# Reading a nanobody interface on dUTP diphosphatase, one swap at a time

Target, dUTP diphosphatase: MKIRGFELVSKEEFAKVNTDVNYEELELPKRATKFAAGYDIKSTLNFKLEPGEDIVIPTGFKAYMQPGEMLSLYPRSGMGFKYQIQLANTVGIGDGDYYNCESNEGHYFIKLVNRGSKVWEVKVGDGIGQAIFMPILLADGDDFDMGEERMGGFGSTDKAKK

Starting nanobody, numbered straight along the chain rather than by an antibody scheme: QVQLQESGGGLVQAGGSLKLSCTASGLLSNTYLMGWFRQIARKKREFVASINRNTGSTNYLDSVKGRFIISRDDAKNTLYLQMNSLKPEDTAVYYCAALVLGDGSGGGEGDYYWGQGTQVTVSS

The two are predicted to dock like this:
């Protein structure tokens, strides 16, 4: 039984994007040490990121989790402290229903911005971020599509894109 | 809101050519990739071609490489698919698509926006 984890997207999904790694070389996020909080995300691209530039890196992975959980994405500390490399969104929020979504299987992308003064050089396999599974809490009355015996439902999903 | 409208479909004899167009409105700055997909009745949509919006890098389904050319005109917000040496197996509804990153719940996720499709029919 699957509880939470990472999987590769299909070869078909991966073929839609350009990377510097063969599909067979993709590595799933892993923790570096027994008590590390984050799962290290590895680059699929070789690049030099000049000050002020940004880059989007396809990761090749998707993530599954339980209801009431999320995948949270962060930079690694060395990226920030040494080079001032940041995620474009500050942090990433991965919803549980992104996994195996019809459009792209739940394929995660990392956008990084160099806000520092040094060139940041990355090779395939280098760490470009980290992921953490986290619980989420629902606000009062937020019982969307779960079926409530006393509170009623909040209606169907209204934001699905074709 | 992103809206995509395809045009240029039609009936053509095998060996012929067509050029599909897709006009975009409301296209977001966080659009990573645009592309073409096709669907034969009762089958899943099949990837045909893509172009990275920032780098211009392209990808193609193996069976269309060398025959189809994806391109874009950013001034007109238009995506093209030049289809050459058409074969009966290329008959399908062709969809324009845009992959937008970070729309909705946050960074890291992507979602496709789709046009309504245009029919391409290749007679033998």
């Amino acid at each position: 039984m699957k509880i939470r984890g990472f999987e590769l997207v299909s070869k078909e999904e991966f073929a839609k994007v350009n990377t510097d790694v063969n599909y067979e070389e993709l590595e799933l996020p892993k923790r570096a040490t027994k008590f590390a909080a984050g799962y290290d995300i590895k680059s699929t691209l070789n690049f030099k990121l000049e000050p002020g530039e940004d880059i989007v890196i396809p990761t090749g992975f998707k993530a599954y989790m339980q209801p009431g959980e999320m995948l949270s994405l962060y930079p690694r500390s060395g990226m920030g402290f040494k080079y001032q490399i940041q995620l474009a969104n500050t942090v990433g929020i991965g919803d549980g229903d992104y996994y195996n979504c019809e459009s792209n299987e739940g394929h995660y992308f990392i956008k990084l911005v160099n806000r520092g003064s040094k060139v940041w050089e990355v090779k395939v396999g280098d760490g470009i971020g980290q992921a953490i599974f986290m619980p989420i809490l629902l606000a009062d009355g937020d019982d969307f599509d779960m079926g409530e015996e006393r509170m009623g439902g909040f209606g169907s999903t209204d934001k699905a894109k074709k | 809101q992103v809206q995509l409208q395809e045009s240029g479909g039609g009936l053509v004899q095998a060996g012929g050519s067509l050029k599909l167009s897709c006009t975009a409105s409301g296209l977001l700055s966080n659009t990573y990739l645009m592309g073409w997909f096709r669907q034969i009745a009762r089958k899943k949509r099949e990837f045909v071609a893509s172009i990275n919006r920032n780098t211009g890098s392209t990808n193609y389904l193996d069976s269309v490489k060398g025959r189809f050319i994806i391109s874009r005109d950013d001034a007109k917000n238009t995506l093209y698919l030049q289809m050459n040496s058409l074969k009966p197996e290329d008959t399908a509804v062709y969809y324009c698509a845009a992959l937008v990153l970070g729309d909705g719940s946050g960074g890291g996720e992507g979602d496709y926006y789709w046009g309504q499709g245009t029919q391409v029919t290749v007679s033998s």

Both the structures and the effects below are computed by a structure prediction model, not measured, and real binding may differ.

## The CDR3 tip and its tail

Trial 1 tests Gly107→Phe + Tyr112→Ala on the starting design, the first parent sequence. Both positions are in CDR3. Gly107 pairs backbone to backbone with the target's Ile93, while the Tyr112 ring rests on target Ser103 and Asn104. Predicted affinity decreases sharply, so the parent sequence stays. The model can't place either new residue reliably. A bulky ring arrives where there was no side chain, and another ring disappears, but the pair can't be separated here.

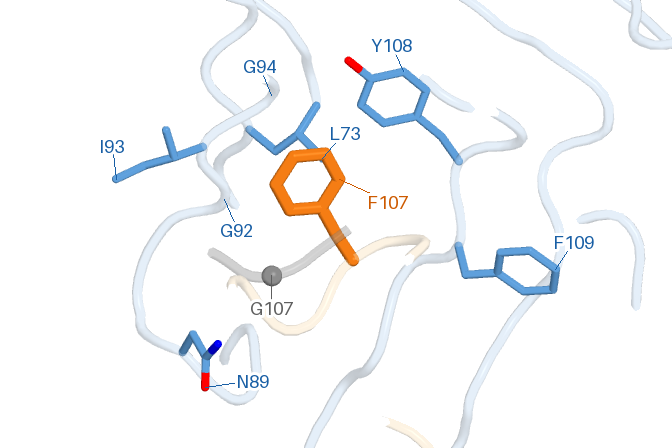
Close-up of Gly107→Phe, with the old side chain gray, the new one orange and target residues including Ile93, Tyr108 and Phe109 blue. Dashes in these pictures mark polar contacts in a single prediction; the text follows the consensus of the predictions, so the two can differ.

Trial 2 is a single swap, Gly106→Ile. Gly106 only grazes the target's Ile93. Again predicted affinity decreases sharply, and the swap is dropped. Ile106 now lies against target Asn89. A likely reason is that a greasy side chain gains little from a polar amide.

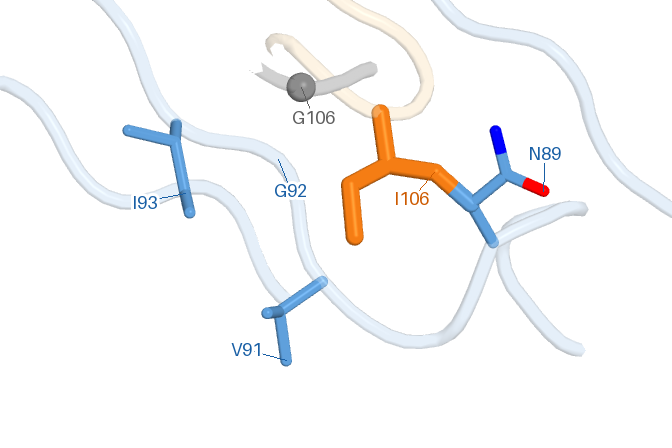
Close-up of Gly106→Ile near target Asn89, Val91, Gly92 and Ile93.

Trial 3 combines Asp103→Leu + Gly108→Asn. Asp103 has no lasting contact with the target, and Gly108 forms a backbone-to-backbone hydrogen bond with target Phe109. Predicted affinity barely moves, and the parent sequence is kept. Asn108 keeps the Phe109 pairing, adds a hydrogen bond to target Asn89 and packs against Leu73. The binder also shifts, and Tyr112 loses its packing on Ser103, so the gains and losses may roughly cancel.

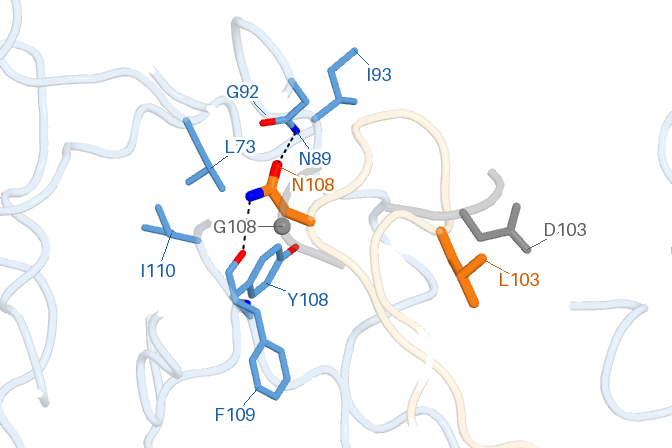
Close-up of Gly108→Asn and Asp103→Leu, with target Leu73, Asn89 and Phe109 among the residues drawn.

Trial 4 returns to position 108 with Gly108→Phe, replacing the same backbone-paired glycine. Predicted affinity is essentially unchanged, so nothing is carried forward. The backbone pairing survives, and the new ring lies on target Leu73, Gly92 and Phe109. That is a lot of new greasy contact for no predicted gain, and the contacts don't say why.

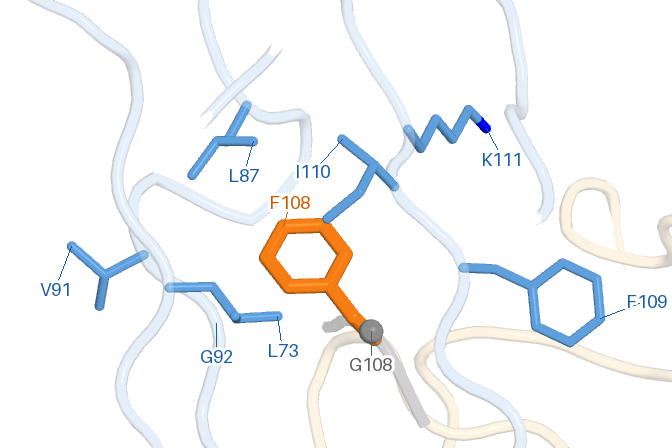
Close-up of Gly108→Phe beside target Leu73, Gly92 and Phe109.

Trial 5 is Ser105→Asp. Ser105 hydrogen-bonds to the target's Asp95. Predicted affinity holds level, and the parent sequence stands. Asp105 no longer makes that bond and sits near Asp95 with the same negative charge. Repulsion would be the natural worry, yet the model predicts no clear cost.

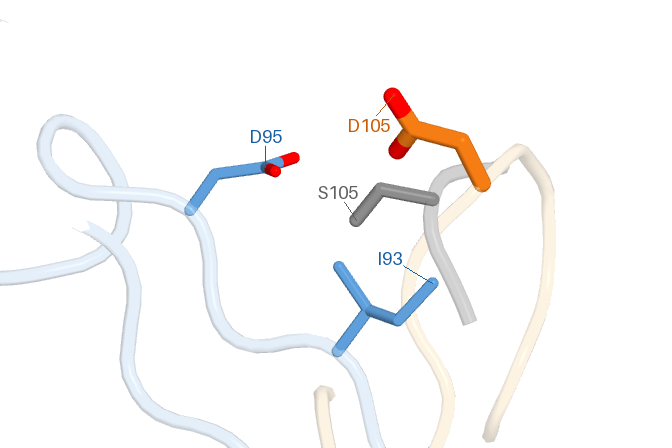
Close-up of Ser105→Asp near target Ile93 and Asp95.

Trial 6 makes three swaps: Asp103→Glu + Gly110→Pro + Tyr112→Trp. Asp103 still lacks a steady partner, Gly110 uses its backbone to hydrogen-bond target Tyr98, and Tyr112 packs on Ser103 and Asn104. Predicted affinity decreases, and all three are discarded. Pro110 bonds through its backbone to Asn104 instead and touches Phe109, Trp112 keeps only Ser103, and the binder shifts. Proline's rigidity may disturb the loop, but this trial alone can't assign blame.

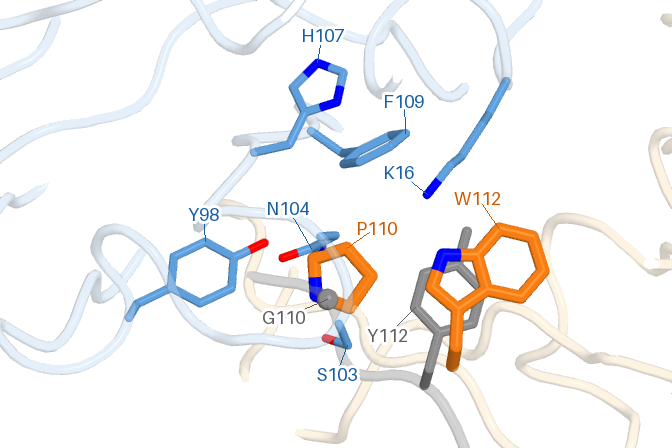
Close-up of Gly110→Pro and Tyr112→Trp, with target Tyr98, Ser103, Asn104 and Phe109 among the residues drawn.

Trial 7 takes one of those swaps alone: Tyr112→Trp, replacing the ring that rests on target Ser103 and Asn104. This time predicted affinity increases, and Trp112 joins the parent sequence. Its backbone now hydrogen-bonds to Ser103, while the listed side-chain packing is gone. The contacts only partly explain the gain; tryptophan's larger aromatic surface may help.

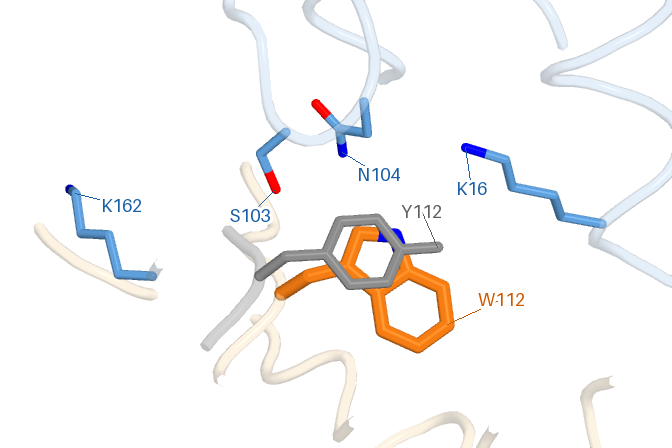
Close-up of Tyr112→Trp near target Lys16, Ser103, Asn104 and Lys162.

## The CDR1 aromatic

Trial 8 moves to CDR1 with Tyr32→Thr. The Tyr32 ring packs on target Val56 and Phe109. Predicted affinity decreases sharply, and Tyr32 is retained. Thr32 reaches Val56 but not Phe109, the binder shifts, and Asn59 in CDR2 loses its hydrogen bond to target Asn18. New contacts with Ala15 and Val17 don't make up for this. Threonine is small and has no ring to lay against Phe109, which probably matters.

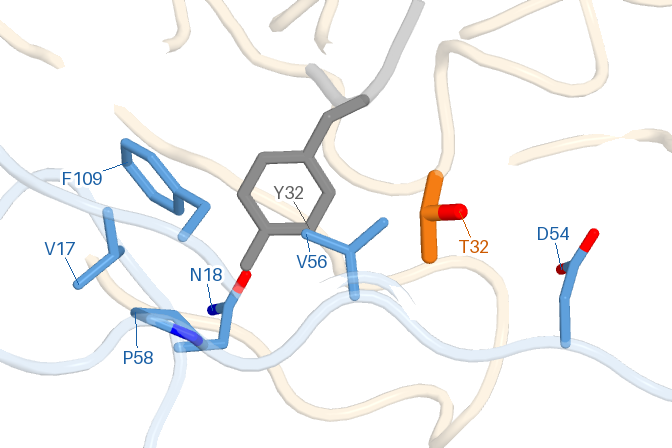
Close-up of Tyr32→Thr near target Val17, Asn18, Val56 and Phe109.

## Charge in CDR3, and the CDR2 edge

Trial 9 is Glu109→Lys. Glu109 hydrogen-bonds to the backbone of target Asp95 and packs on Tyr98, but its negative charge lies close to Asp95's own. Predicted affinity stays about where it was, and Glu109 remains. Lys109 forms a salt bridge with Asp95 and still packs on Tyr98, but it also comes near the positively charged Arg150. That may offset some of the benefit.

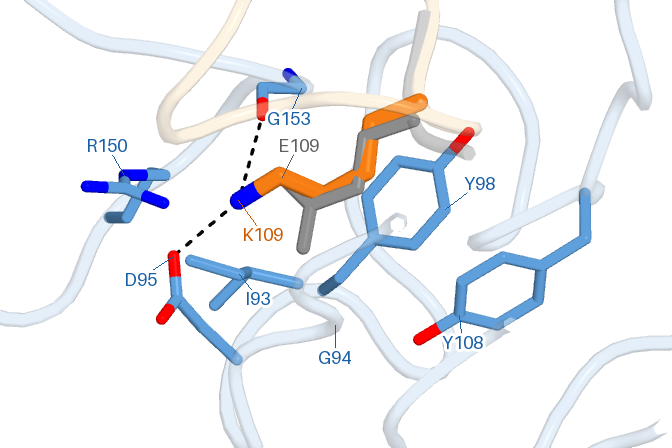
Close-up of Glu109→Lys near target Asp95, Tyr98 and Arg150.

Trial 10 pairs Thr58→Lys + Gly108→Phe. Thr58, in CDR2, hydrogen-bonds through its backbone to target Asn18, and Gly108 has its usual backbone pairing with Phe109. There is no meaningful change in predicted affinity, and neither swap is kept. Both backbone contacts persist, as expected when only side chains change. Phe108 covers Leu87, Asn89, Gly92, Phe109 and Ile110, again without a visible payoff.

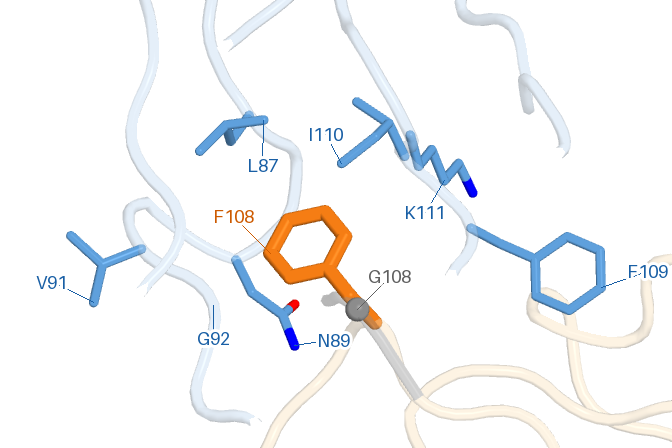
Close-up of Gly108→Phe with target Leu87, Asn89, Phe109 and Ile110 among the residues drawn.

Trial 11 changes Ser50→Thr + Thr58→Ala + Leu101→Gly. The Ser50 side chain hydrogen-bonds to the backbone of target Lys16, Thr58 bonds through its backbone to Asn18, and Leu101 in CDR3 packs on Val56 and Phe109. Predicted affinity decreases sharply, leaving the parent sequence as it was. Thr50 keeps its bond, Ala58 merely brushes Asn18, and Gly101 has only a faint contact with Phe154. Losing leucine's greasy side chain is the most obvious damage, though the trial doesn't isolate it.

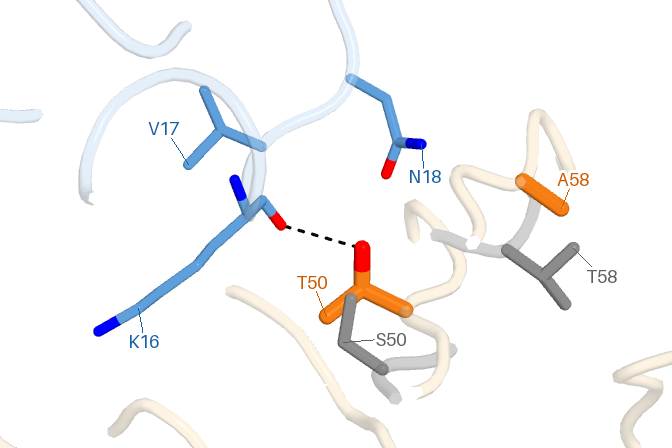
Close-up of Ser50→Thr and Thr58→Ala near target Lys16, Val17 and Asn18.

Trial 12 is Asp103→Glu alone, at a position with no steady target contact. Predicted affinity is flat, so Asp103 stays. Glu103 makes only slight contact with target Arg150. One extra carbon on the same acid seems to matter little here, which makes this swap a less likely culprit for the loss in trial 6.

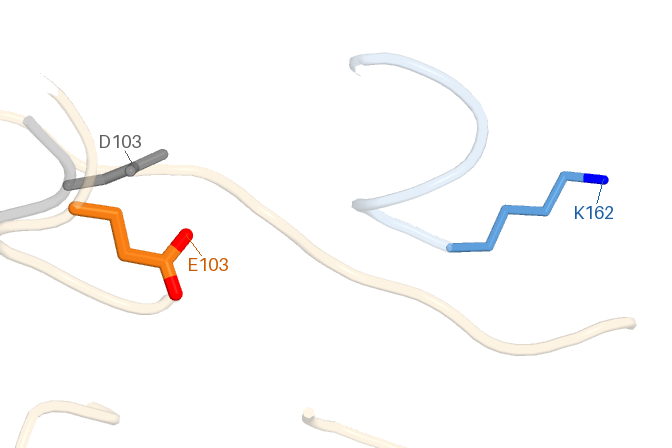
Close-up of Asp103→Glu, with target Lys162 drawn.

Trial 13 brings Gly108→Ala + Glu109→Lys. Gly108 pairs with the Phe109 backbone; Glu109 bonds to the Asp95 backbone, with its like charge nearby. Predicted affinity increases, and both swaps enter the parent sequence. Ala108 keeps the pairing and packs on target Tyr108, while Lys109 forms the salt bridge with Asp95. The binder shifts, and the backbones of Asp103 and Ser105 gain hydrogen bonds to Asn89 and Ile93. Since Lys109 alone showed no clear gain, the benefit seems to need Ala108, by itself or in combination.

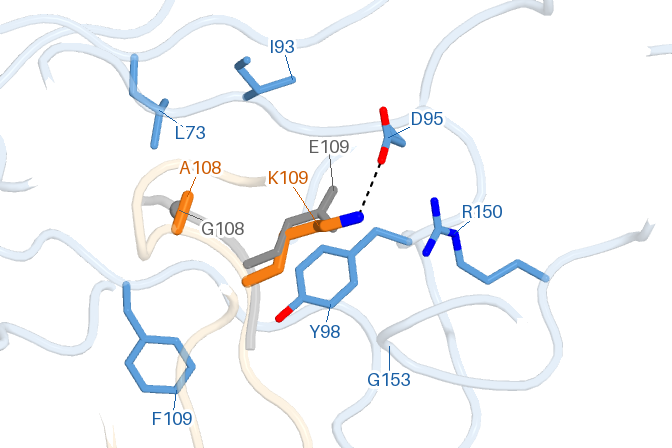
Close-up of Glu109→Lys and Gly108→Ala, with target Asp95, Tyr98 and Arg150 among the residues drawn.

## The CDR3 base and ends

Trial 14 tests Trp112→Tyr. In the current parent sequence, Trp112 packs on target Lys16 and hydrogen-bonds through its backbone to Ser103. Predicted affinity decreases sharply, and Trp112 stays. Tyr112 keeps the backbone bond and packs on Ser103 and Asn104, but loses Lys16. The smaller ring probably covers less of the target, in line with trial 7.

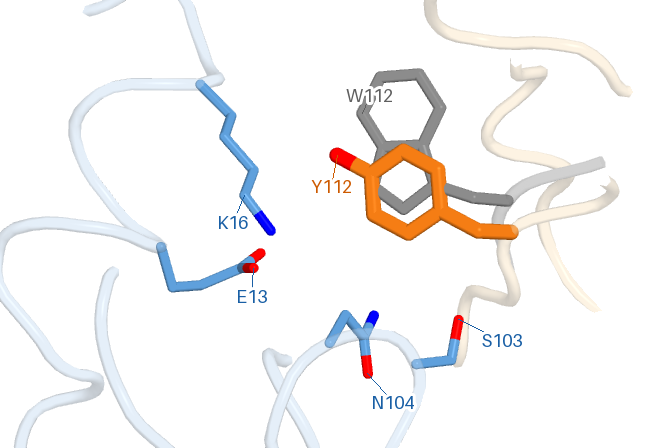
Close-up of Trp112→Tyr near target Glu13, Lys16, Ser103 and Asn104.

Trial 15 is Leu99→Arg + Gly110→Ser. Leu99 packs on target Phe109, and the Gly110 backbone hydrogen-bonds to Tyr98 and Asn104. Predicted affinity decreases sharply; both swaps are rejected. Neither new residue can be placed with confidence. A charged arginine is a poor substitute for leucine against a greasy ring, but the serine's share is unknown.

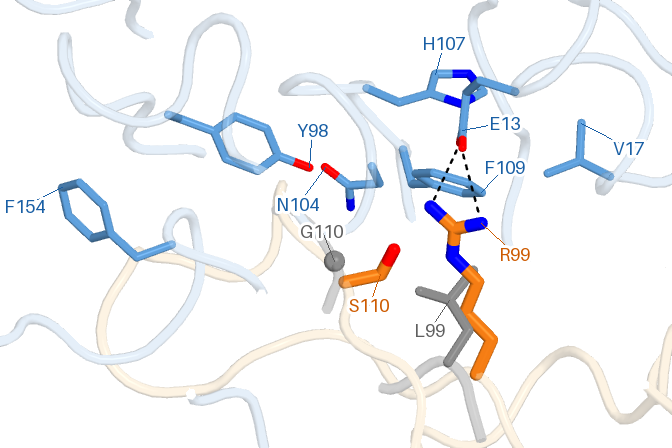
Close-up of Gly110→Ser and Leu99→Arg, with target Tyr98, Asn104 and Phe109 among the residues drawn.

Trial 16 combines Gly106→Gln + Tyr113→Gln. Gly106 lightly touches target Asn89, Val91 and Gly92; Tyr113 lightly touches Phe154, Lys159 and Lys162. Predicted affinity remains much the same, and the parent sequence is unchanged. Gln106 and Gln113 make only faint contacts too. Ser105 gains packing on Ile93, while Asp103 loses its bond to Asn89 and Ala108 its packing on Tyr108.

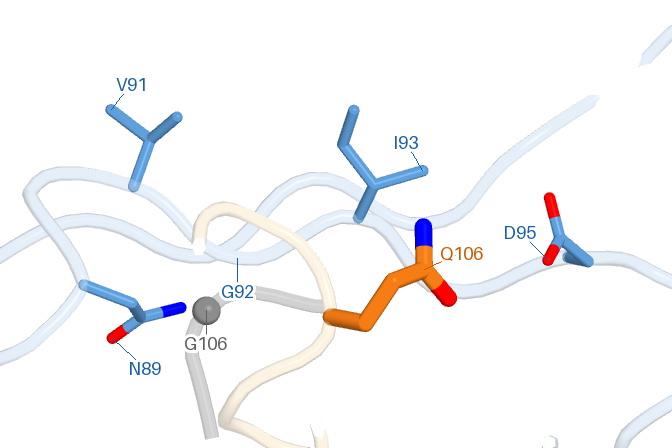
Close-up of Gly106→Gln near target Asn89, Val91, Ile93 and Asp95.

Trial 17 joins Leu28→Thr + Gly102→Asp + Gly104→Ala. Leu28, in CDR1, has no steady target contact, Gly102 just reaches Phe154, and Gly104 just reaches Ile93. Predicted affinity increases, and all three swaps are adopted. Asp102 packs on Phe154, Ala104 still only skims Ile93, and the Ser29 backbone gains a hydrogen bond to target Lys111. That last bond also appeared in trial 11, which lost, so it can't be sufficient alone. The three swaps remain unseparated.

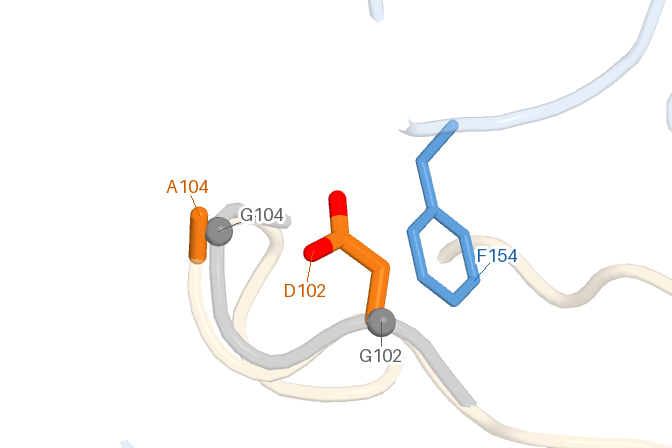
Close-up of Gly104→Ala and Gly102→Asp beside target Phe154.

The parent sequence after trial 17 is the best overall, with predicted affinity far above the starting design: QVQLQESGGGLVQAGGSLKLSCTASGLTSNTYLMGWFRQIARKKREFVASINRNTGSTNYLDSVKGRFIISRDDAKNTLYLQMNSLKPEDTAVYYCAALVLDDASGGAKGDWYWGQGTQVTVSS

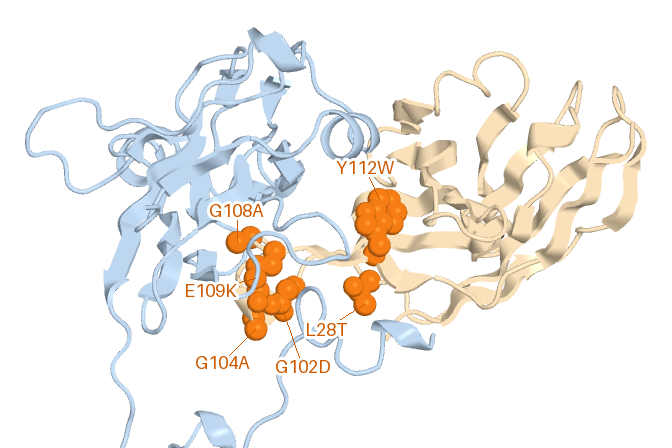
The whole final complex, target pale blue and nanobody pale orange, with side chains that differ from the start shown as orange spheres.

## What this target wants from a binder

The predictions favor a greasy and aromatic core against target Val56 and Phe109. Tyr32 has the clearest support, since threonine there is costly. Leu99 and Leu101 fit the same pattern, though their replacements were only tested alongside other swaps.

At position 112, favor tryptophan: it beats tyrosine in both direct comparisons, though it didn't rescue the trial containing Pro110. Keep Gly110, with some doubt, because both of its replacements came in losing combinations.

Near target Asp95, a positive charge at position 109 makes sense, but lysine showed a gain only together with Ala108. At 108, alanine belongs to a winning pair, while asparagine and phenylalanine brought no clear change, so more contact there isn't automatically better.

Avoid isoleucine at 106; glutamine appears tolerated. Be wary of bulk at 107, where phenylalanine was tested only alongside the loss of Tyr112. Position 103 looks permissive, and aspartate at 105 is neutral. Thr28, Asp102 and Ala104 are worth keeping as a set until they are tested one by one.